Designing a minibinder against the flagellar chaperone FliS

The landmark of this site is a tryptophan near the C-terminal end of FliS, a flagellar export chaperone from Magnetococcales. In the starting model, a 67-residue helical minibinder laid its first helix across that tryptophan and the nonpolar side chains nearby. All structures and binding outcomes here are computational estimates, and none has been measured.

Target sequence: MSSQKAGALDAADLSPLEILIQLYEGAIRFLEQATEACEEGMVDEFKESLGRGQRIIEEFQRTLDFTQGSGVSNQLNDLYGFMLDNLAQAKLTHDVQYIQQVIKNLQILLDGWRGADTAQVEG

Starting binder: MTEREKIEEQIKEAEAWIRIFSKLIDYNENKRESGEASPELLELIEKYKRARAQNEEKLAELKRRLQ

Predicted structure:
């Protein structure tokens, strides 16, 4: 659930792209929380936050075949798999560098979906 | 949904993919400049360039159908 409960009707009116952007933002937030929990030695919170981020990425990977076809979907499938492998390593090693690698790739995808560097913001 | 609306949505999606692959190329090019010029990294960059080119071709085709 988003931090803004008053926006429930706004979320229902969101375009598919806007929903995707919110999911990327949510995945990043969970992984940032996992990083903080890991650095503070909060193992239960680390595993819970990491798992929530992982589930979003798994969902992205599972839905690729319905939206893009094999060409673009193959490259994204490989990227999501790389991310999931890194999160598995983070879970085993408690090394936040694995999480940071995933966050960097999610930010690239998010920035691409937003188009914020050059596009009109009033879109 | 009209056929025109479907084409317009596909255009926006192709534009997003072009942006995404461009940023992925830049990110991995920076890794190469930092001294990680492995054959796997170079192959990945080439795969992303090909994916971008495919979306550029799709975008051009979609724009022709819209006219």

At the outset, binder A16, W17 and I20 met that tryptophan, target W113. Farther along helix 1, binder K23, L24 and Y27 gathered around target I108, while Y48 and A51 on the binder's helix 2 rested on target Q75. All changes were made to the binder, and each round was compared with the working design, meaning the best one so far.

Round 1. E13A/I20V shortened two side chains on helix 1. E13 had grazed target Q68, and I20 had sat against target L109, G112 and W113. Relative to the working design, the pair weakened the predicted association and was dropped. The variant could not be placed reliably on the target. Lost packing at position 20 is a plausible cause, though E13A may have contributed.

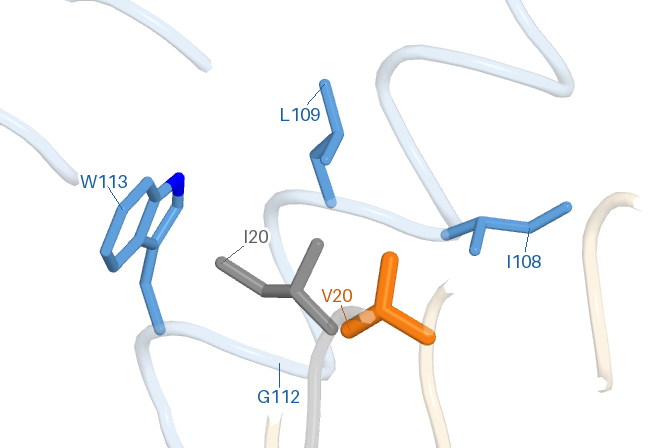
I20V beside target I108, L109, G112 and W113, with the old side chain in gray, the new one in orange and target residues in blue. Here and below, any dashes link polar atoms that lie close in one sampled model; the text follows the consensus of the predictions, so the two can differ.

Round 2. K23V replaced a lysine that lay against target I108 and D111. In this binder, the change left predicted binding about the same, so K23 stayed. The binder docked differently, with V23 meeting target L23 and I56, which makes this a poor test of valine at the original site.

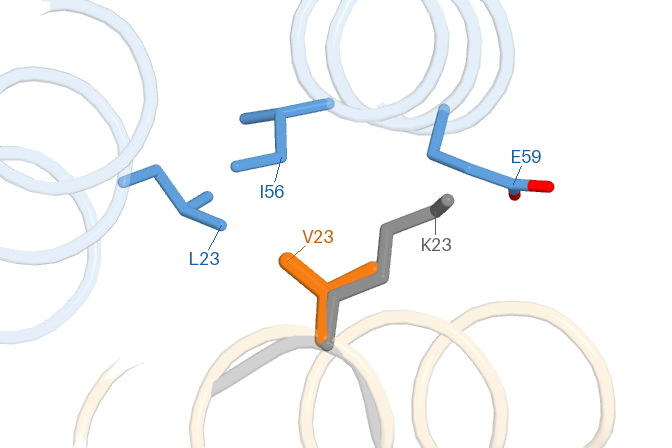
K23V near target L23, I56 and E59, with the old binder laid onto the new pose.

Round 3. I20A cut the isoleucine facing target L109, G112 and W113 down to a methyl group. Incorporating it was predicted to reduce affinity sharply, and I20 was retained. No dependable pose emerged. Since this change came alone, it suggests that position 20 needs enough nonpolar bulk to cover the surface around target G112, which has no side chain of its own.

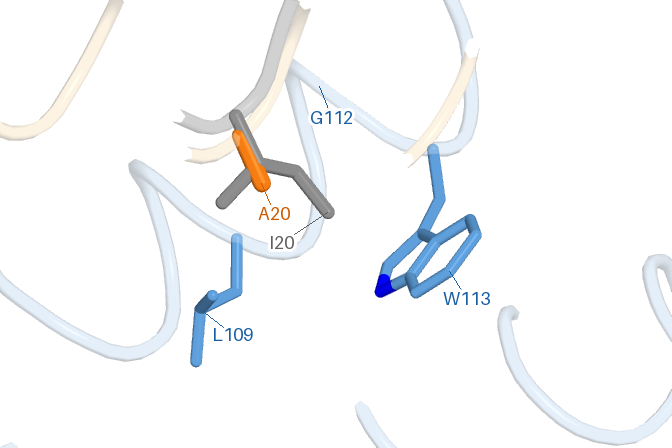
I20A near target L109, G112 and W113, with the variant laid onto the earlier design's pose.

Round 4. E13M/L24V altered the glutamate that brushed target Q68 and a leucine that bridged target L79 and I108. With these changes, the binder was expected to bind less tightly, and neither was kept. There was no trustworthy pose to inspect. Valine is shorter than leucine and less suited to a helix, but its effect cannot be separated from that of E13M.

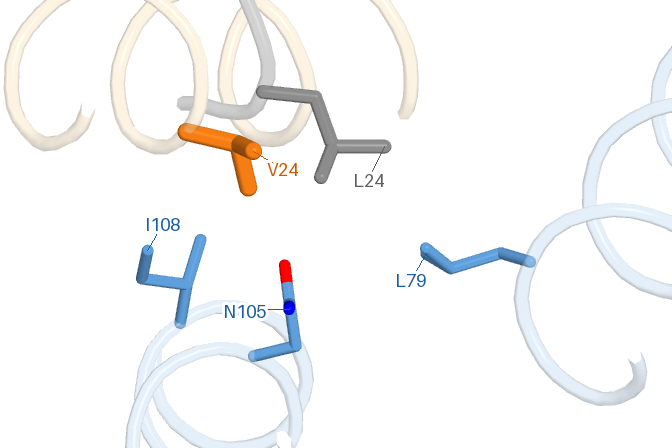
L24V with target L79, N105 and I108.

Round 5. E36F/L44F put phenylalanines in the binder's loop and on helix 2, where neither old residue had a consistent target contact. This variant was predicted to bind more favorably and became the working design. F36 settled against target Q97 and Y98, and F44 against target L79 and F82. The pose shifted, bringing binder L24 to target N105 and adding hydrogen bonds from binder N28 to target Q101 and from binder Y48 to the backbone of target L79. Binder A16, R19 and I20 lost touch with target W113, G115 and L109, respectively. The rings probably helped by extending the interface onto aromatic surface that had gone unused.

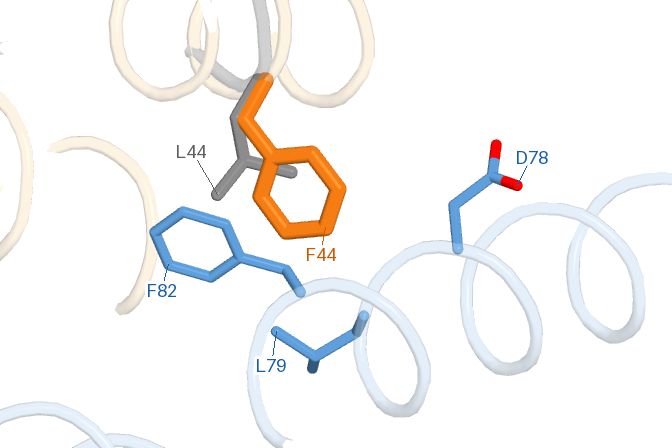
L44F near target D78, L79 and F82, with the old binder laid onto the new pose.

Round 6. R19M/F44V changed an arginine that now had no lasting target contact and the ring lying on target L79 and F82. The modelled association was weaker than that of the working design, so the pair was discarded. V44 reached only target F82, and M19 found no partner. As the pose shifted, binder K47 leaned on target D78 and binder Y48 lost its hydrogen bond to target L79. Reduced coverage at position 44 seems the likelier cause, although it was not isolated.

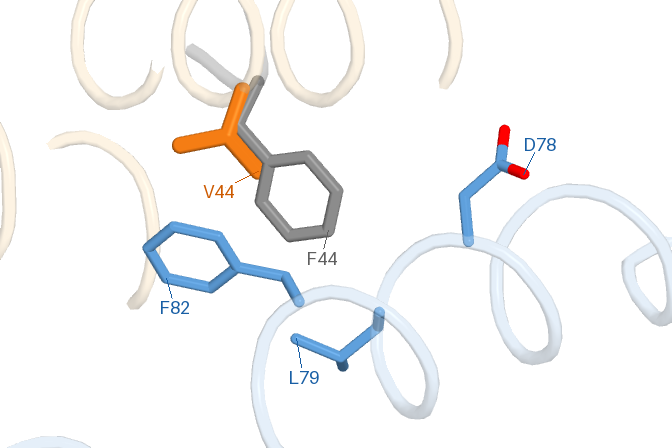
F44V with target D78, L79 and F82.

Round 7. K47R exchanged one positive side chain for another on helix 2, where the lysine formed a salt bridge with target D78. In this binder, it reduced predicted binding, and lysine stayed. Arginine preserved the salt bridge, while binder W17 gained contact with target L109 and binder Y48 lost its hydrogen bond to target L79. These small rearrangements do not clearly explain the result.

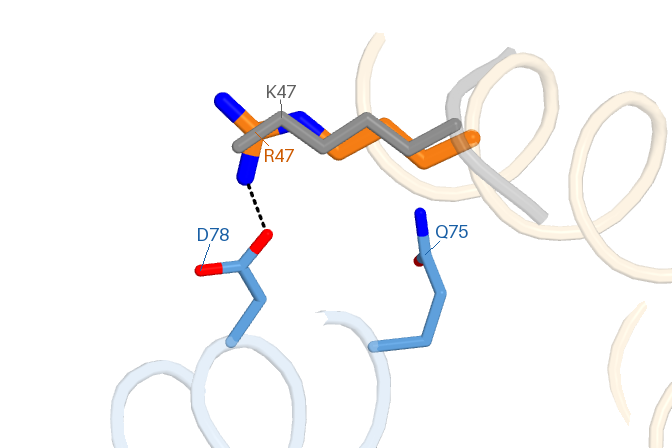
K47R with target Q75 and D78.

Round 8. Y48L replaced a helix 2 tyrosine that pressed against target Q75 and L79 and hydrogen-bonded to the backbone of both. Incorporating it was predicted to boost affinity greatly, and it was carried forward. L48 itself made no persistent target contact, but the pose moved, so that binder N28 hydrogen-bonded to target N105 and binder K47 lay against target D78. One reading is that the bulky tyrosine, despite its hydrogen bonds, had kept the rest of the binder from seating well.

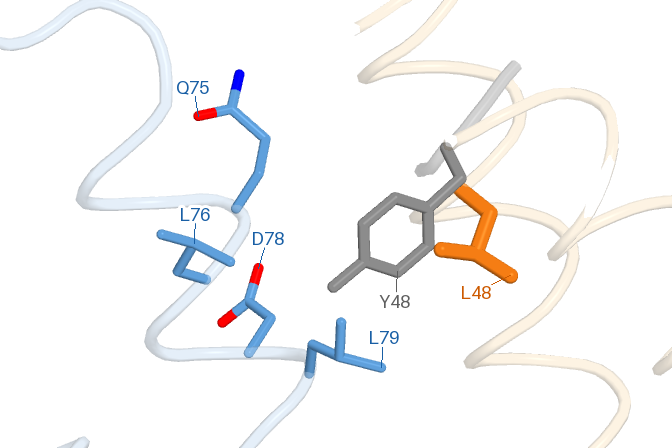
Y48L with target Q75, L76, D78 and L79.

Round 9. I20F/K58L enlarged the residue over target G112 and replaced a helix 2 lysine that skimmed target G71. With this pair, the binder was expected to bind far less tightly, and it was rejected. The model gave no reliable pose. If F20 was responsible, its ring may have been too large for a spot so close to the target backbone, which together with I20A would suggest a narrow size preference.

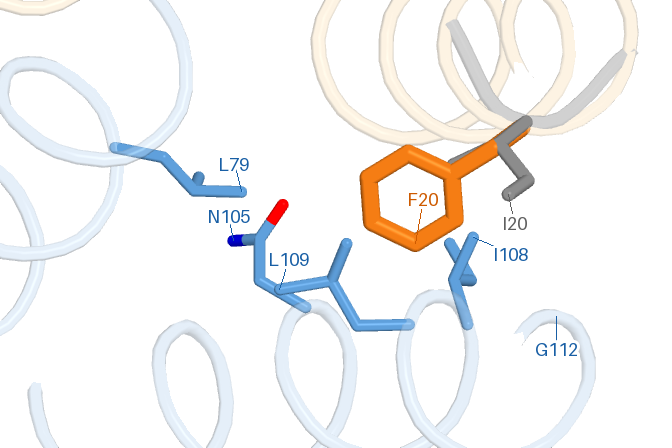
I20F near target I108, L109 and G112, with the variant laid onto the earlier design's pose.

Round 10. W17V/K58Q replaced the tryptophan spanning target V72, L76 and W113, along with the lysine at the edge of target G71. The variant was computed to bind much less favorably than the working design and was set aside. V17 held only target V72, and Q58 had no regular partner. Binder Y27 gained contact with target I108, and binder N55 a hydrogen bond to target Q75, but these apparently could not make up for uncovering the hydrophobic patch.

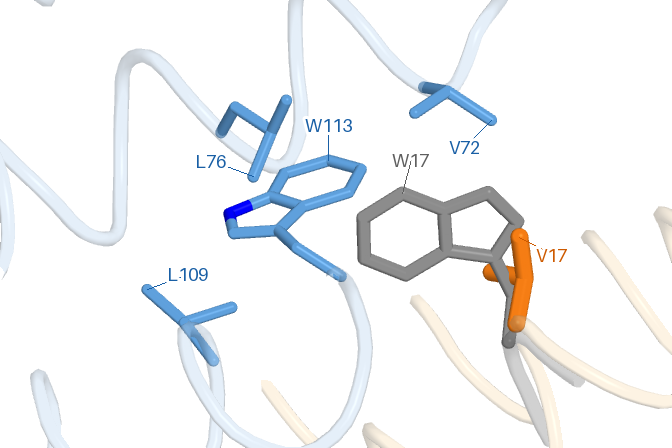
W17V with target V72, L76, L109 and W113.

Round 11. W17F/N28G put a smaller ring on that same patch and removed the asparagine that hydrogen-bonded to target Q101 and N105. Relative to the working design, the pair greatly weakened the computed association and was not kept. F17 touched target V72 and W113 but missed L76, and G28 held nothing steadily. Binder K47 slipped off target D78, while binder L24, K31 and N55 picked up target L79, Q101 and Q75, respectively. The smaller ring, the missing asparagine and glycine's tendency to loosen helices could all have contributed.

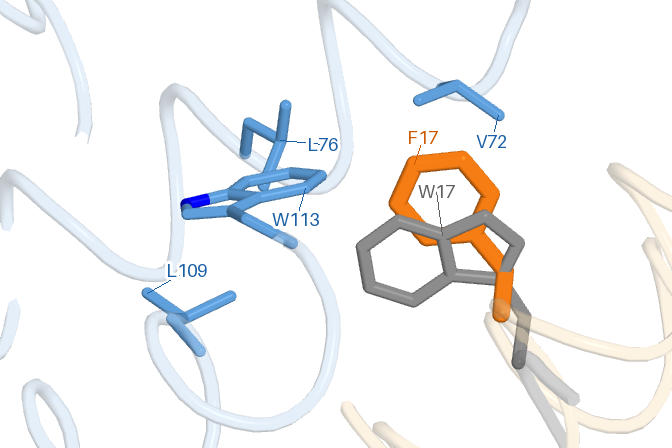
W17F with target V72, L76, L109 and W113.

Round 12. F36K swapped the loop ring resting on target Q97 and Y98 for a lysine. In this binder, the change reduced modelled binding, so F36 remained. K36 made no stable contact, suggesting that a flat side chain suits this surface better than a flexible chain tipped with an amine.

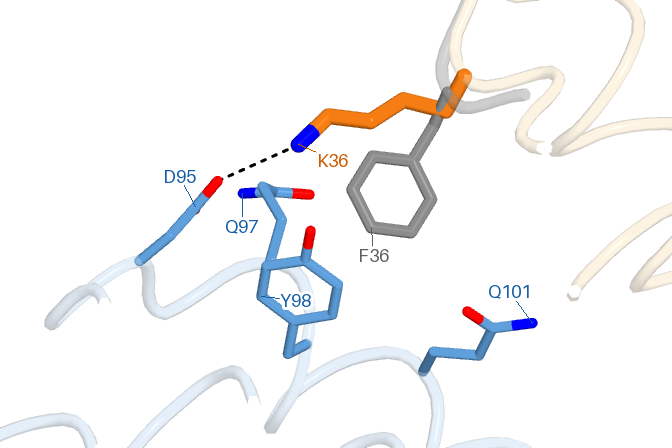
F36K with target D95, Q97, Y98 and Q101.

Round 13. Y27F/F36K combined the same loop change, at target Q97 and Y98, with removal of the hydroxyl from a tyrosine touching target Q101 and K104. Incorporating both was predicted to reduce affinity, and the working design stood. F27 spread over target Q101, K104, N105 and I108, while K36 again went unpartnered. The broader packing seemingly did not offset the loss of the loop ring.

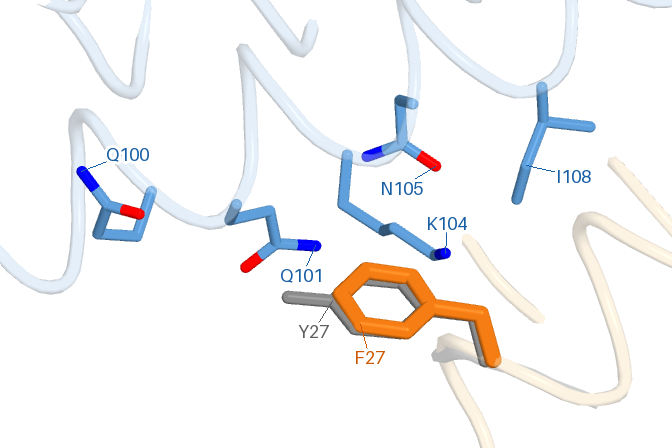
Y27F with target Q101, K104, N105 and I108.

Round 14. F36G/F44L removed the ring on target Q97 and Y98 and the ring on target L79 and F82. With both changes, the binder was expected to bind much less tightly, so the phenylalanines stayed. G36 lost the loop contacts and binder Y27 lost target Q101, though L44 still reached target L79 and F82. The predicted drop exceeded that for F36K, perhaps because glycine loosened the loop or because leucine covered its patch less fully.

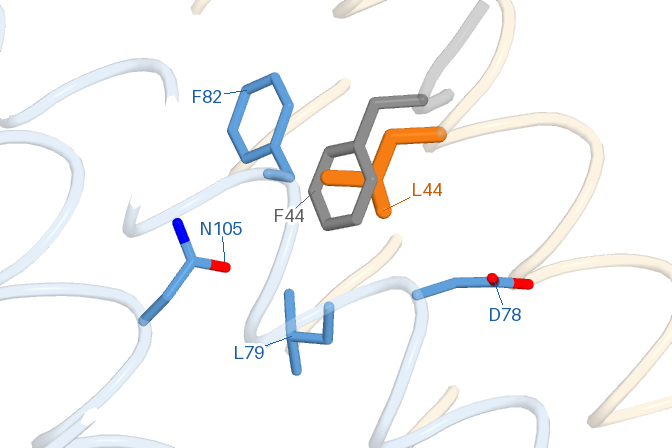
F44L with target D78, L79, F82 and N105.

Round 15. Y27E/K31M changed two residues a turn apart on helix 1. Y27 had rested on target Q101 and K104, while K31 only brushed target Q97 and Q101. The variant was predicted to bind more favorably and became the new working design. E27 formed a salt bridge with target K104 and touched target I108, and M31 lay along target Q101 and K104. The pair probably suited the target lysine by offering an opposite charge for its tip and nonpolar cover for its stem, but neither change was tested alone.

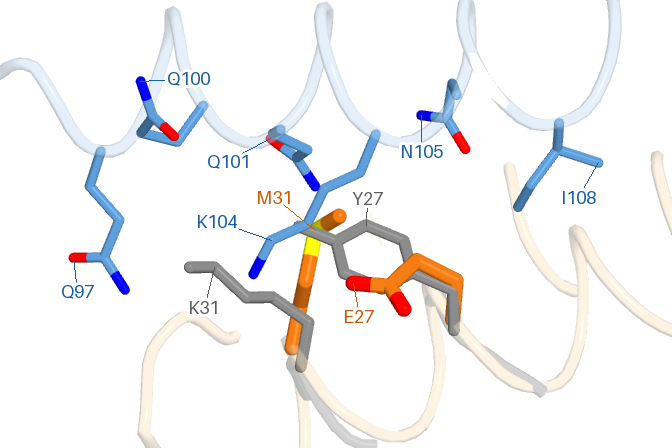
Y27E/K31M with target Q97, Q101, K104 and I108.

Round 16. F21V/E27W replaced the helix 1 phenylalanine on target Q75 and the glutamate engaging target K104 and I108. Compared with the working design, the predicted association was far weaker, and the pair was dropped. V21 lost its contact, W27 kept both neighbors without the salt bridge, and binder M31 came away from target Q101 and K104. Binder W17 gained target L109 and a hydrogen bond to target Q75. Lost charge pairing, crowding of M31 and a gap at position 21 are all possible reasons.

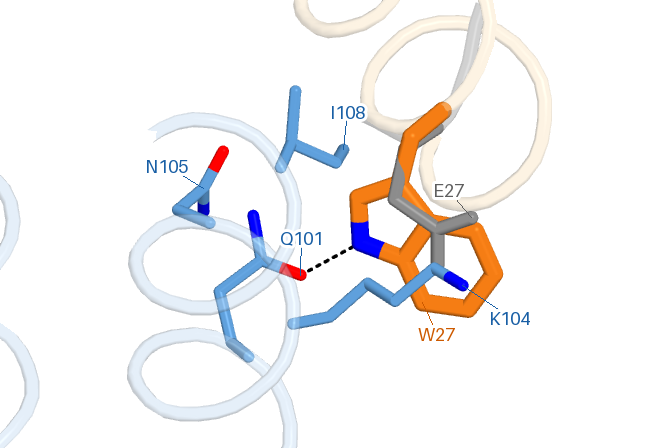
E27W with target Q101, K104, N105 and I108.

Round 17. E13I/M31N altered a glutamate that by now hydrogen-bonded to the backbone of target M1, plus the methionine on target Q101 and K104. In this binder, the changes reduced computed binding, and neither was adopted. I13 had no steady partner, and N31 only grazed target Q101. Each change gave up an interaction, so either could account for the decline.

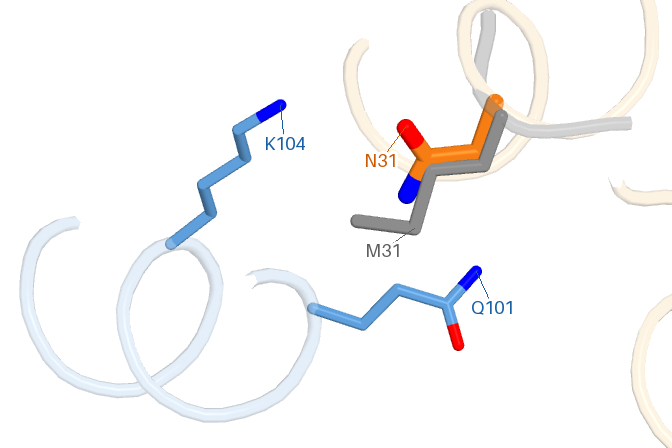
M31N with target Q101 and K104.

Round 18. F36R/K47R put arginines in place of the loop ring, then on target Q97, Y98 and Q101, and the lysine beside target D78. With this pair, the binder was expected to bind about as tightly, so the working design was unchanged. R36 lay against target Y98 and formed a salt bridge with target D95, and R47 formed one with target D78. Arginine's flat, charged end may stand in for the ring in a way lysine could not, although F36R was not tried alone.

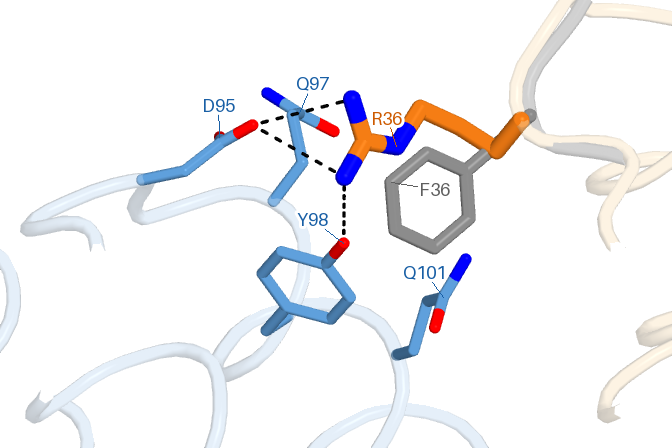
F36R with target D95, Q97, Y98 and Q101.

The best design overall came from round 15 and carried Y27E/K31M/E36F/L44F/Y48L. It was predicted to bind far better than the starting binder, with a confidently modelled interface.

Final binder: MTEREKIEEQIKEAEAWIRIFSKLIDENENMRESGFASPELLEFIEKLKRARAQNEEKLAELKRRLQ

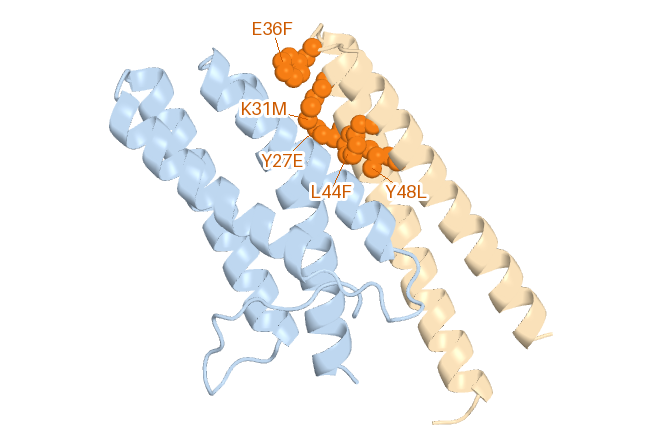
The whole final complex, with the target in pale blue, the binder in pale orange and side chains that differ from the start as orange spheres.

For this face of FliS, the predictions favor nonpolar anchors spread along the binder: tryptophan at 17 for target V72, L76 and W113, a mid-sized isoleucine at 20 over target G112, and phenylalanine at 44 for target L79 and F82. At binder position 36 they favor a flat side chain against target Y98, with phenylalanine best supported and arginine a possible alternative. Around target Q101, K104 and N105 they favor mixed chemistry on the binder, with an acid at 27, a hydrogen-bonding amide at 28 and methionine at 31. Binder F21 and L24 also look worth keeping. Much of this evidence came from paired changes, so the case is firmest at binder positions 20, 36 and 48.

The predictions argue against shrinking the anchors, putting lysine at binder position 36 and, less certainly, placing a ring at 20 or tryptophan at 27. At binder position 48 they strongly favor leucine over tyrosine, even though the tyrosine was the one hydrogen-bonded to the target.